# Minibinder variants against a winged helix-turn-helix transcriptional regulator

Target sequence: MISLIGFPLPNPSMIVDGYCNMRVVAVKELPVIRERGVCCELPRVNGDWAEIRAALLKALADPTRLTMVASLWKAAAPICICDFTAGLGLTQPTISHHMAKLKEAGVVQSEKRGIWVYYRLRDKLPTETRKLLSQLID

Starting binder: GFEEALEGGGFSPEFRQMMREMRQAMIDFVREFKRDVREKGMSEEQQEFRKRQMKRMARHFNQKMEEERERVMNQQ

Folding the sequences together gives this model.
């Protein structure tokens, strides 16, 4: 006698360690394949992909740094460290600190012109980086 | 002109070289600005920003010269 009459059956395909979204499968259709610890496979994502993009996002995840990048983007020209100190009300060491993080992430570059230090968006930004900045700033 | 004033001011060789580099940077900045206006099309806002940068560079240049002239005179 099947226990379906008068009583709900447990749903065996809904019981999985790791809490994957598994398709409900009746026992008569397939062998029991549920085990503790069996999860759905994640879509494969290249590890370098995430690390590279997370580093970029960390560099941009700061109101000061995002403002500095937006200024460079809108000016379409190099900007002197002195303009950043005046415009943001920050010291030169603080501006240099933020710019170093942006430079490490490949977003900006610096150059010395006489005694002046200038910053600009890096030449030949990767297409993905340019698209991200355009969405954030434009 | 500039070289004559610089050589005749009693300035150190190091100061003279710094001022030459600053002047060259200002000249290059103007050339780049003119090129960008010609080749890239620049909005009025972008051009005004560049002009403000040039004015700040010129003020800083003049300030450095004035401070060093005062320093040299005080040593005499």

All structures and binding effects here were computed with a model and its interface score rather than measured.

## 1. M22E/F29M/Q53K

In the starting binder, Met22 lay against the target's Ile115 and Trp116, Phe29 rested on its Tyr118, and Gln53 hydrogen-bonded to its Pro78 backbone. The variant was expected to be a much weaker binder and could not be placed reliably. A charge in a hydrophobic contact at position 22 was a plausible cause, though not tested alone.

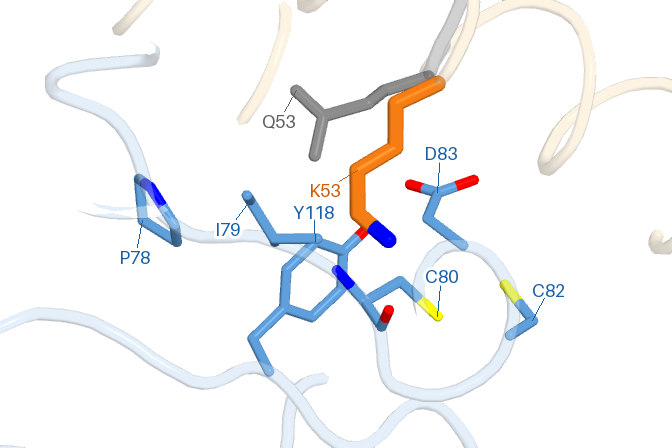
Q53K laid onto the earlier pose near target Pro78, Ile79 and Tyr118, with the old side chain gray, the new one orange and target residues blue. In every panel, a dashed line is a polar contact in that particular model; a bond that most other predictions lack is treated as absent in the text.

## 2. R50F/K51R/H60E

The binder's Arg50 touched target Ala77, Lys51 had no lasting contact, and His60 leaned on target Ile115 and Trp116, hydrogen-bonding to the latter. This combination was far inferior by the score. With no dependable binding geometry, the loss could not be traced to any one substitution.

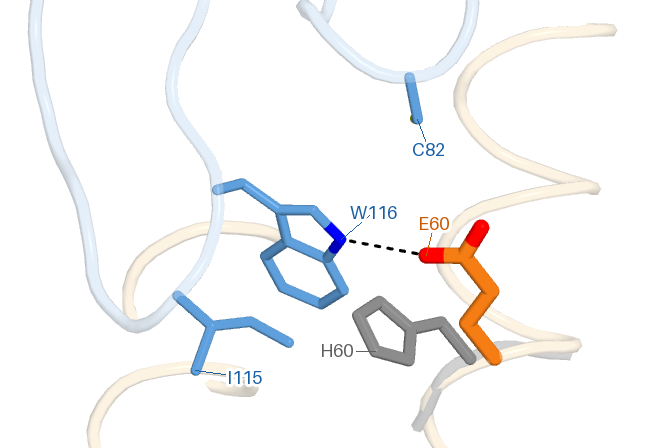
H60E beside target Cys82, Ile115 and Trp116.

## 3. E32K/Q53M/K64E

Glu32 of the binder formed a salt bridge with target Arg113, Gln53 bonded to the target backbone, and Lys64 grazed target Ile115. The model judged the variant much less likely to bind and left its position uncertain. Lysine may have repelled Arg113, and methionine could not replace the amide's hydrogen bond.

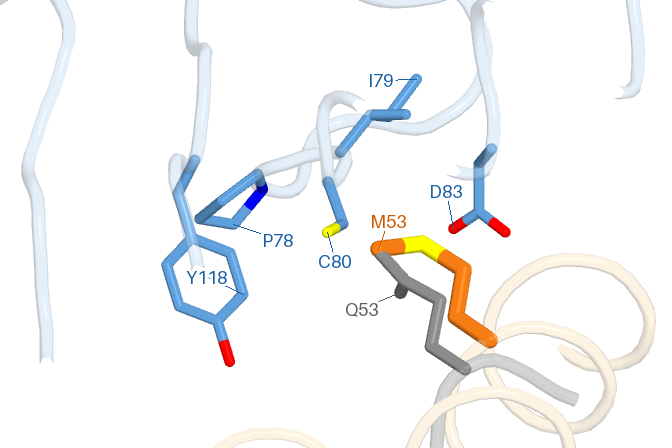
Q53M near target Pro78, Ile79 and Cys80.

## 4. E32Y

Here only the binder's Glu32, the partner of target Arg113, was replaced. The result was a poorer predicted binder. Tyr32 made no steady contact, while binder Asp28 took over Arg113 and binder Met18 and Glu21 reached target Gly114. Those gains apparently did not repay the loss of an acid at position 32.

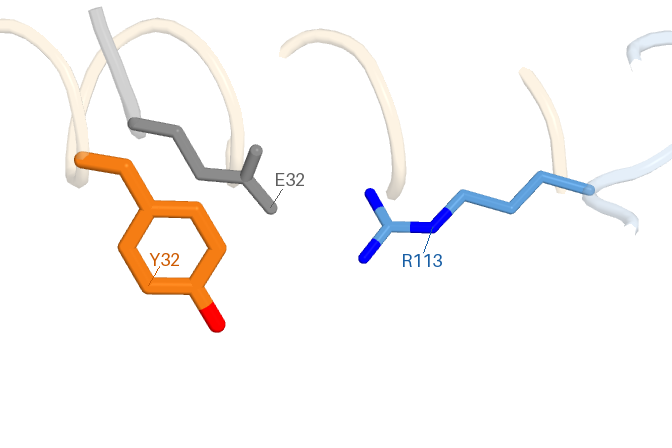
E32Y with target Arg113.

## 5. E21Q/R50F/R56Q

On the binder, Glu21 brushed target Gly114, Arg50 met target Ala77, and Arg56 paired with target Asp83. Changing all three was computed to be highly unfavorable, and no trustworthy complex emerged. Neutral glutamine could not keep the Asp83 salt bridge, which may have contributed.

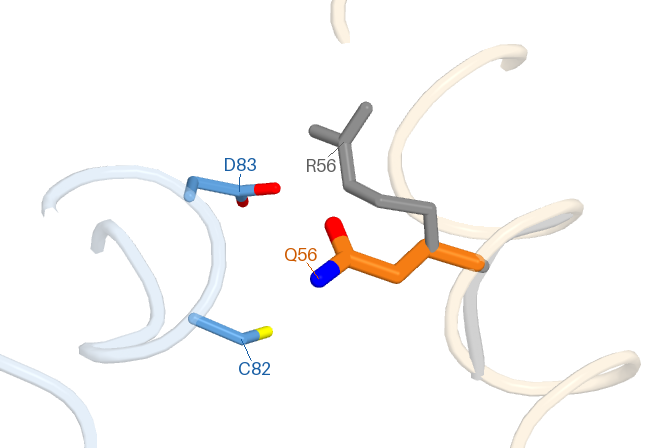
R56Q laid onto the earlier pose, near target Cys82 and Asp83.

## 6. R56H/M57T/H60L

The binder's Arg56 bridged to target Asp83, while Met57 and His60 both sat against target Trp116. A far poorer predicted binder resulted, with no well-defined placement. Losing the long cation, a hydrophobic contact and a hydrogen-bonding group together was probably too much.

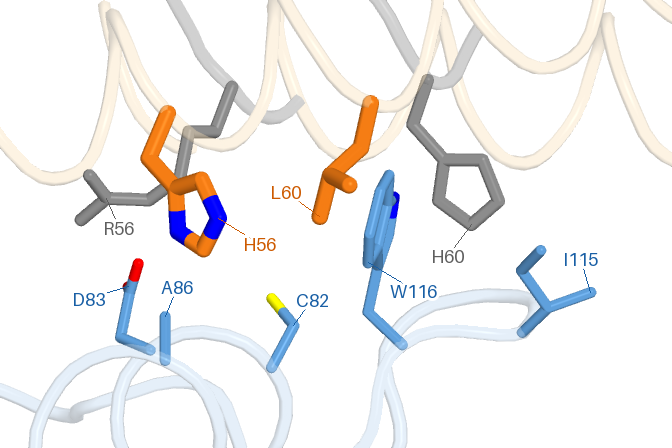
R56H and H60L near target Asp83, Ile115 and Trp116.

## 7. H60D

Binder His60, which contacted target Ile115 and hydrogen-bonded to target Trp116, was changed alone. This variant was expected to be a stronger binder and became the current lead. Asp60 gave up Ile115 but kept both the packing and the hydrogen bond with Trp116. A short carboxylate may be a better acceptor for the indole NH. Glutamate had appeared here only alongside other substitutions, so the two acids could not be compared fairly.

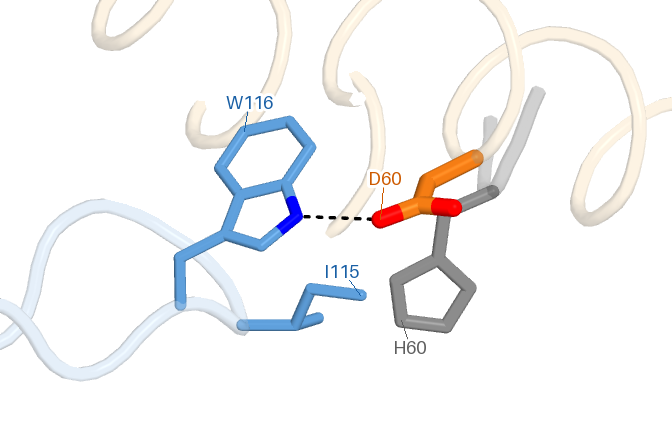
H60D beside target Ile115 and Trp116.

## 8. E32Y/R56K/M57F

In the current lead, Glu32 paired with target Arg113 and Arg120, Arg56 lay along target Cys80 and Cys82 while bridging to Asp83, and Met57 touched target Trp116 and Tyr118. By the score, the variant was greatly inferior, and its docking was unresolved. E32Y had already been unfavorable alone; the shorter lysine and rigid phenylalanine may have added to the cost.

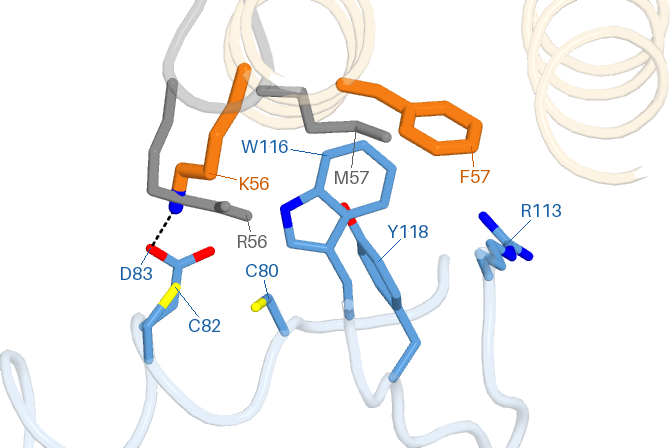
R56K and M57F near target Asp83, Trp116 and Tyr118.

## 9. Q24D

The binder's Gln24 had no persistent contact with the target. Its replacement was computed to be roughly neutral and was not kept. Asp24 made no steady contact either, which likely explained the indifference.

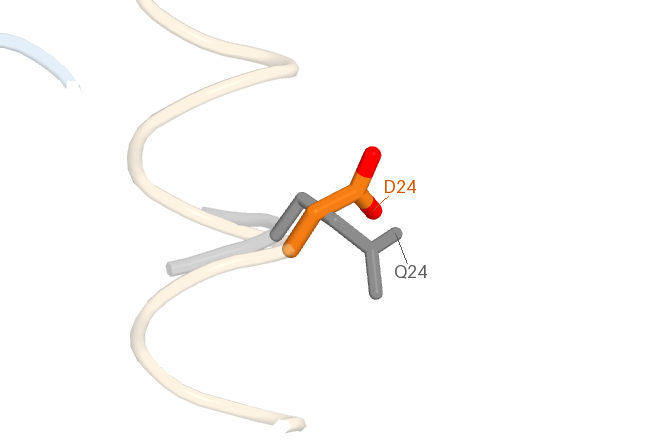
Q24D, with no target residue close enough to draw.

## 10. F29W/Q46D/F49R

Binder Phe29 rested on target Tyr118, Gln46 bonded to the target's Lys74 backbone and touched its Ala75, and Phe49 covered its Ala75 and Ile79. This variant was far less likely to bind, by the model, which found no convincing arrangement. Putting two charges against a largely nonpolar patch could have been responsible, as could tryptophan's bulk.

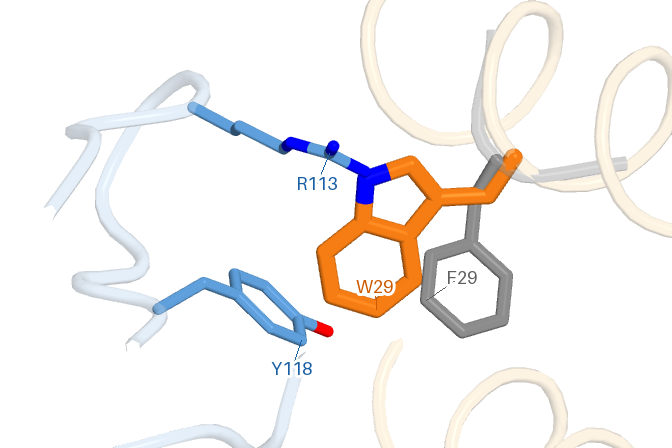
F29W laid onto the earlier pose, near target Arg113 and Tyr118.

## 11. F29M

This time binder Phe29, the neighbor of target Tyr118, was replaced by itself. The variant was about equal by the score, and the current lead stayed. Met29 still lay against Tyr118, suggesting that a hydrophobic side chain sufficed without a ring. That pointed toward M22E or Q53K as the trouble in variant 1.

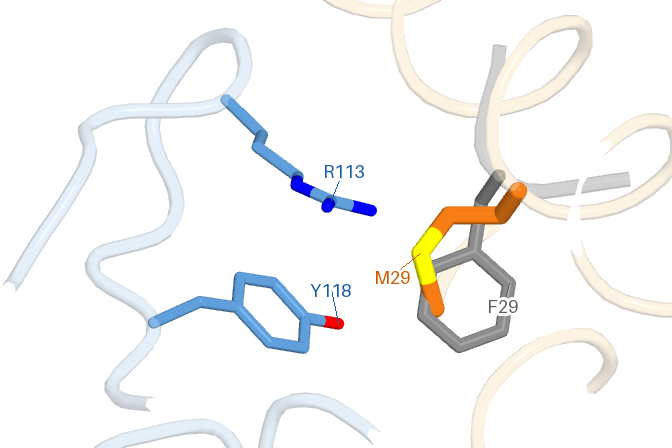
F29M near target Arg113 and Tyr118.

## 12. A25D/E32R/Q53R

The binder's Ala25 nestled against target Arg113 and Trp116, Glu32 paired with two target arginines, and Gln53 bonded to the target's Pro78 backbone. The trio was computed to be strongly unfavorable and gave no reliable complex. Aspartate may have crowded alanine's space, and Arg32 would have faced like charges.

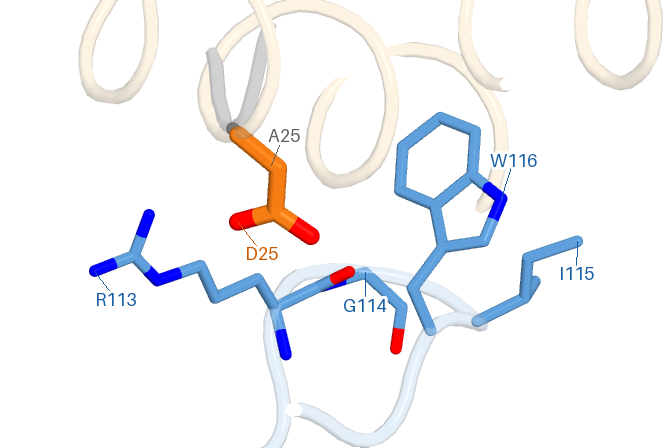
A25D laid onto the earlier pose, near target Arg113, Gly114 and Trp116.

## 13. E21Y

Glu21 of the binder only skimmed target Gly114. With tyrosine there, the design was expected to be a much weaker binder. Yet Tyr21 hydrogen-bonded to the target's Lys112 backbone and lay against its Arg113 and Gly114. The contacts did not explain the drop, although losing an acid near this basic stretch may have mattered.

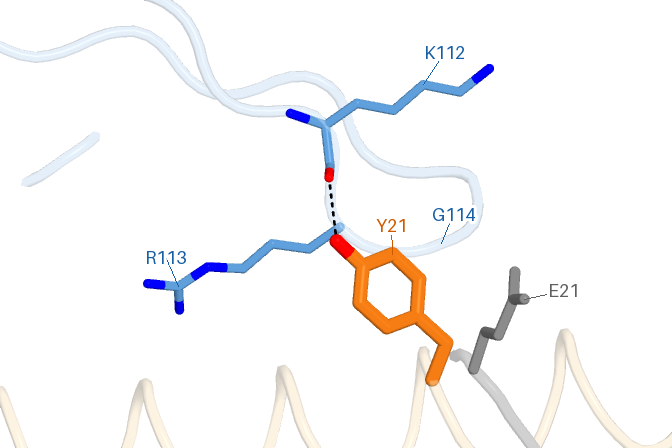
E21Y beside target Lys112, Arg113 and Gly114.

## 14. R56V

Binder Arg56 ran past target Cys80 and Cys82 to its salt bridge with Asp83. Valine made the design much less likely to bind, by the model, and no credible placement remained. Being short and uncharged, it presumably supplied neither the reach nor the ion pair. This single substitution made Arg56 a likely factor in variants 5, 6 and 8 too.

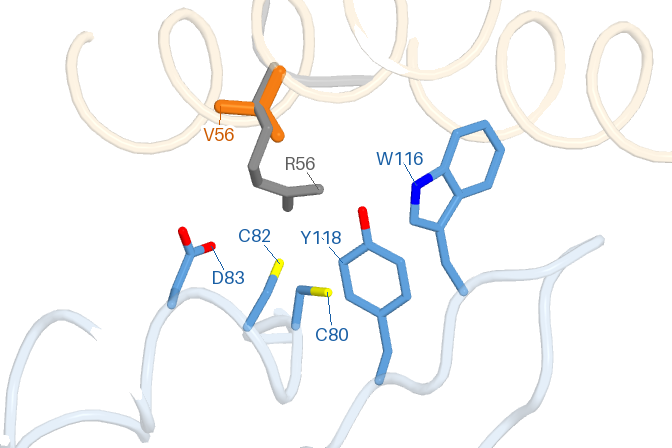
R56V near target Cys80, Cys82 and Asp83.

## 15. M42L/R50Y/K64Q

The binder's loop residue Met42 lightly touched target Ala75 and Ala76, Arg50 met target Ala77, and Lys64 had no steady partner. The variant was a better predicted binder and became the current lead.

Tyr50 covered both Ala77 and Pro78 of the target, Gln64 reached its Ile115, and Leu42 just brushed its Ala76. Elsewhere, binder Glu21 bonded to the target's Gly114 backbone, Met22 touched that glycine, and Asp28 replaced Glu32 as the partner of target Arg113. A ring against proline was a plausible benefit, but it was not isolated, and the similar R50F had appeared in two much poorer combinations.

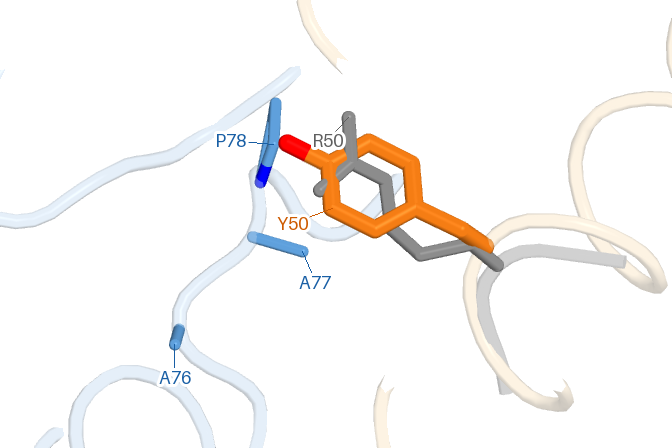
R50Y beside target Ala76, Ala77 and Pro78.

## 16. M18L/Q24D/E44R

In the current lead, Met18 touched target Ile115, Gln24 grazed target Arg113, and Glu44 made no stable contact. The variant was superior by the score and was kept.

Leu18 contacted both Gly114 and Ile115 of the target, while Asp24 still only grazed Arg113 and Arg44 found no partner. Binder Glu21 settled against target Gly114 and Glu32 against target Pro78, whereas Met22 lost Gly114 and Gln64 lost Ile115. Leucine may have fitted this loop better, but the three effects could not be separated.

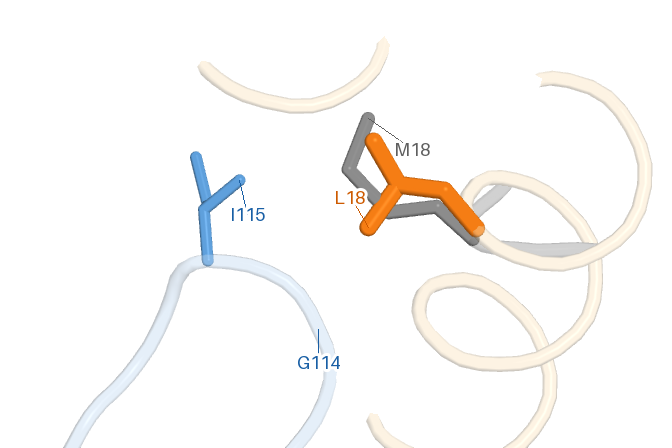
M18L beside target Gly114 and Ile115.

## The best design

Variant 16 was the best overall, carrying M18L/Q24D/M42L/E44R/R50Y/H60D/K64Q. It was a far better predicted binder than the start, with a confidently modelled interface.

Final sequence: GFEEALEGGGFSPEFRQLMREMRDAMIDFVREFKRDVREKGLSREQQEFYKRQMKRMARDFNQQMEEERERVMNQQ

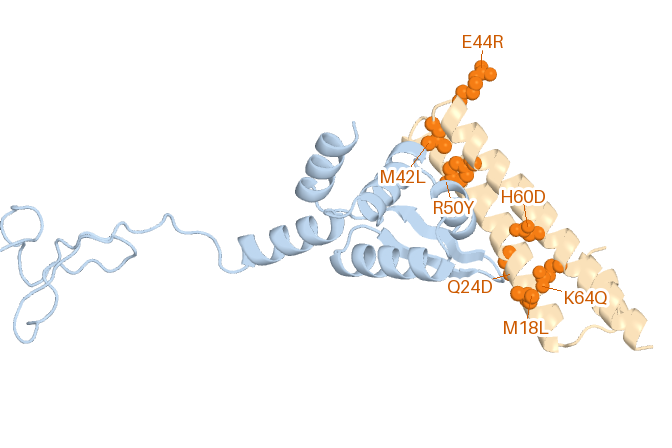
The final complex, with the target pale blue, the binder pale orange and side chains that differ from the start as orange spheres.

## What this target wants

The predictions favored enclosing the target's Ile115 and Trp116 loop between the binder's second and third helices, using hydrophobic Leu18, Met22, Met26 and Met57, small Ala25, and Asp60 as a hydrogen-bond partner for Trp116. Against target Tyr118, binder position 29 accepted phenylalanine or methionine.

Along target Lys74 to Ile79, the favored design used aromatic Phe49 and Tyr50 for packing, and the amides of Gln46 and Gln53 for backbone hydrogen bonds. Charge pairing completed the interface: binder Arg56 with target Asp83, and binder Asp28 and Glu32 with target Arg113 and Arg120, respectively.

The clearest predicted things to avoid were valine at binder position 56 and tyrosine at 21 or 32, each unfavorable alone. New charges at 22, 25, 46, 49 or 53 also looked risky, though that evidence came only from combined substitutions.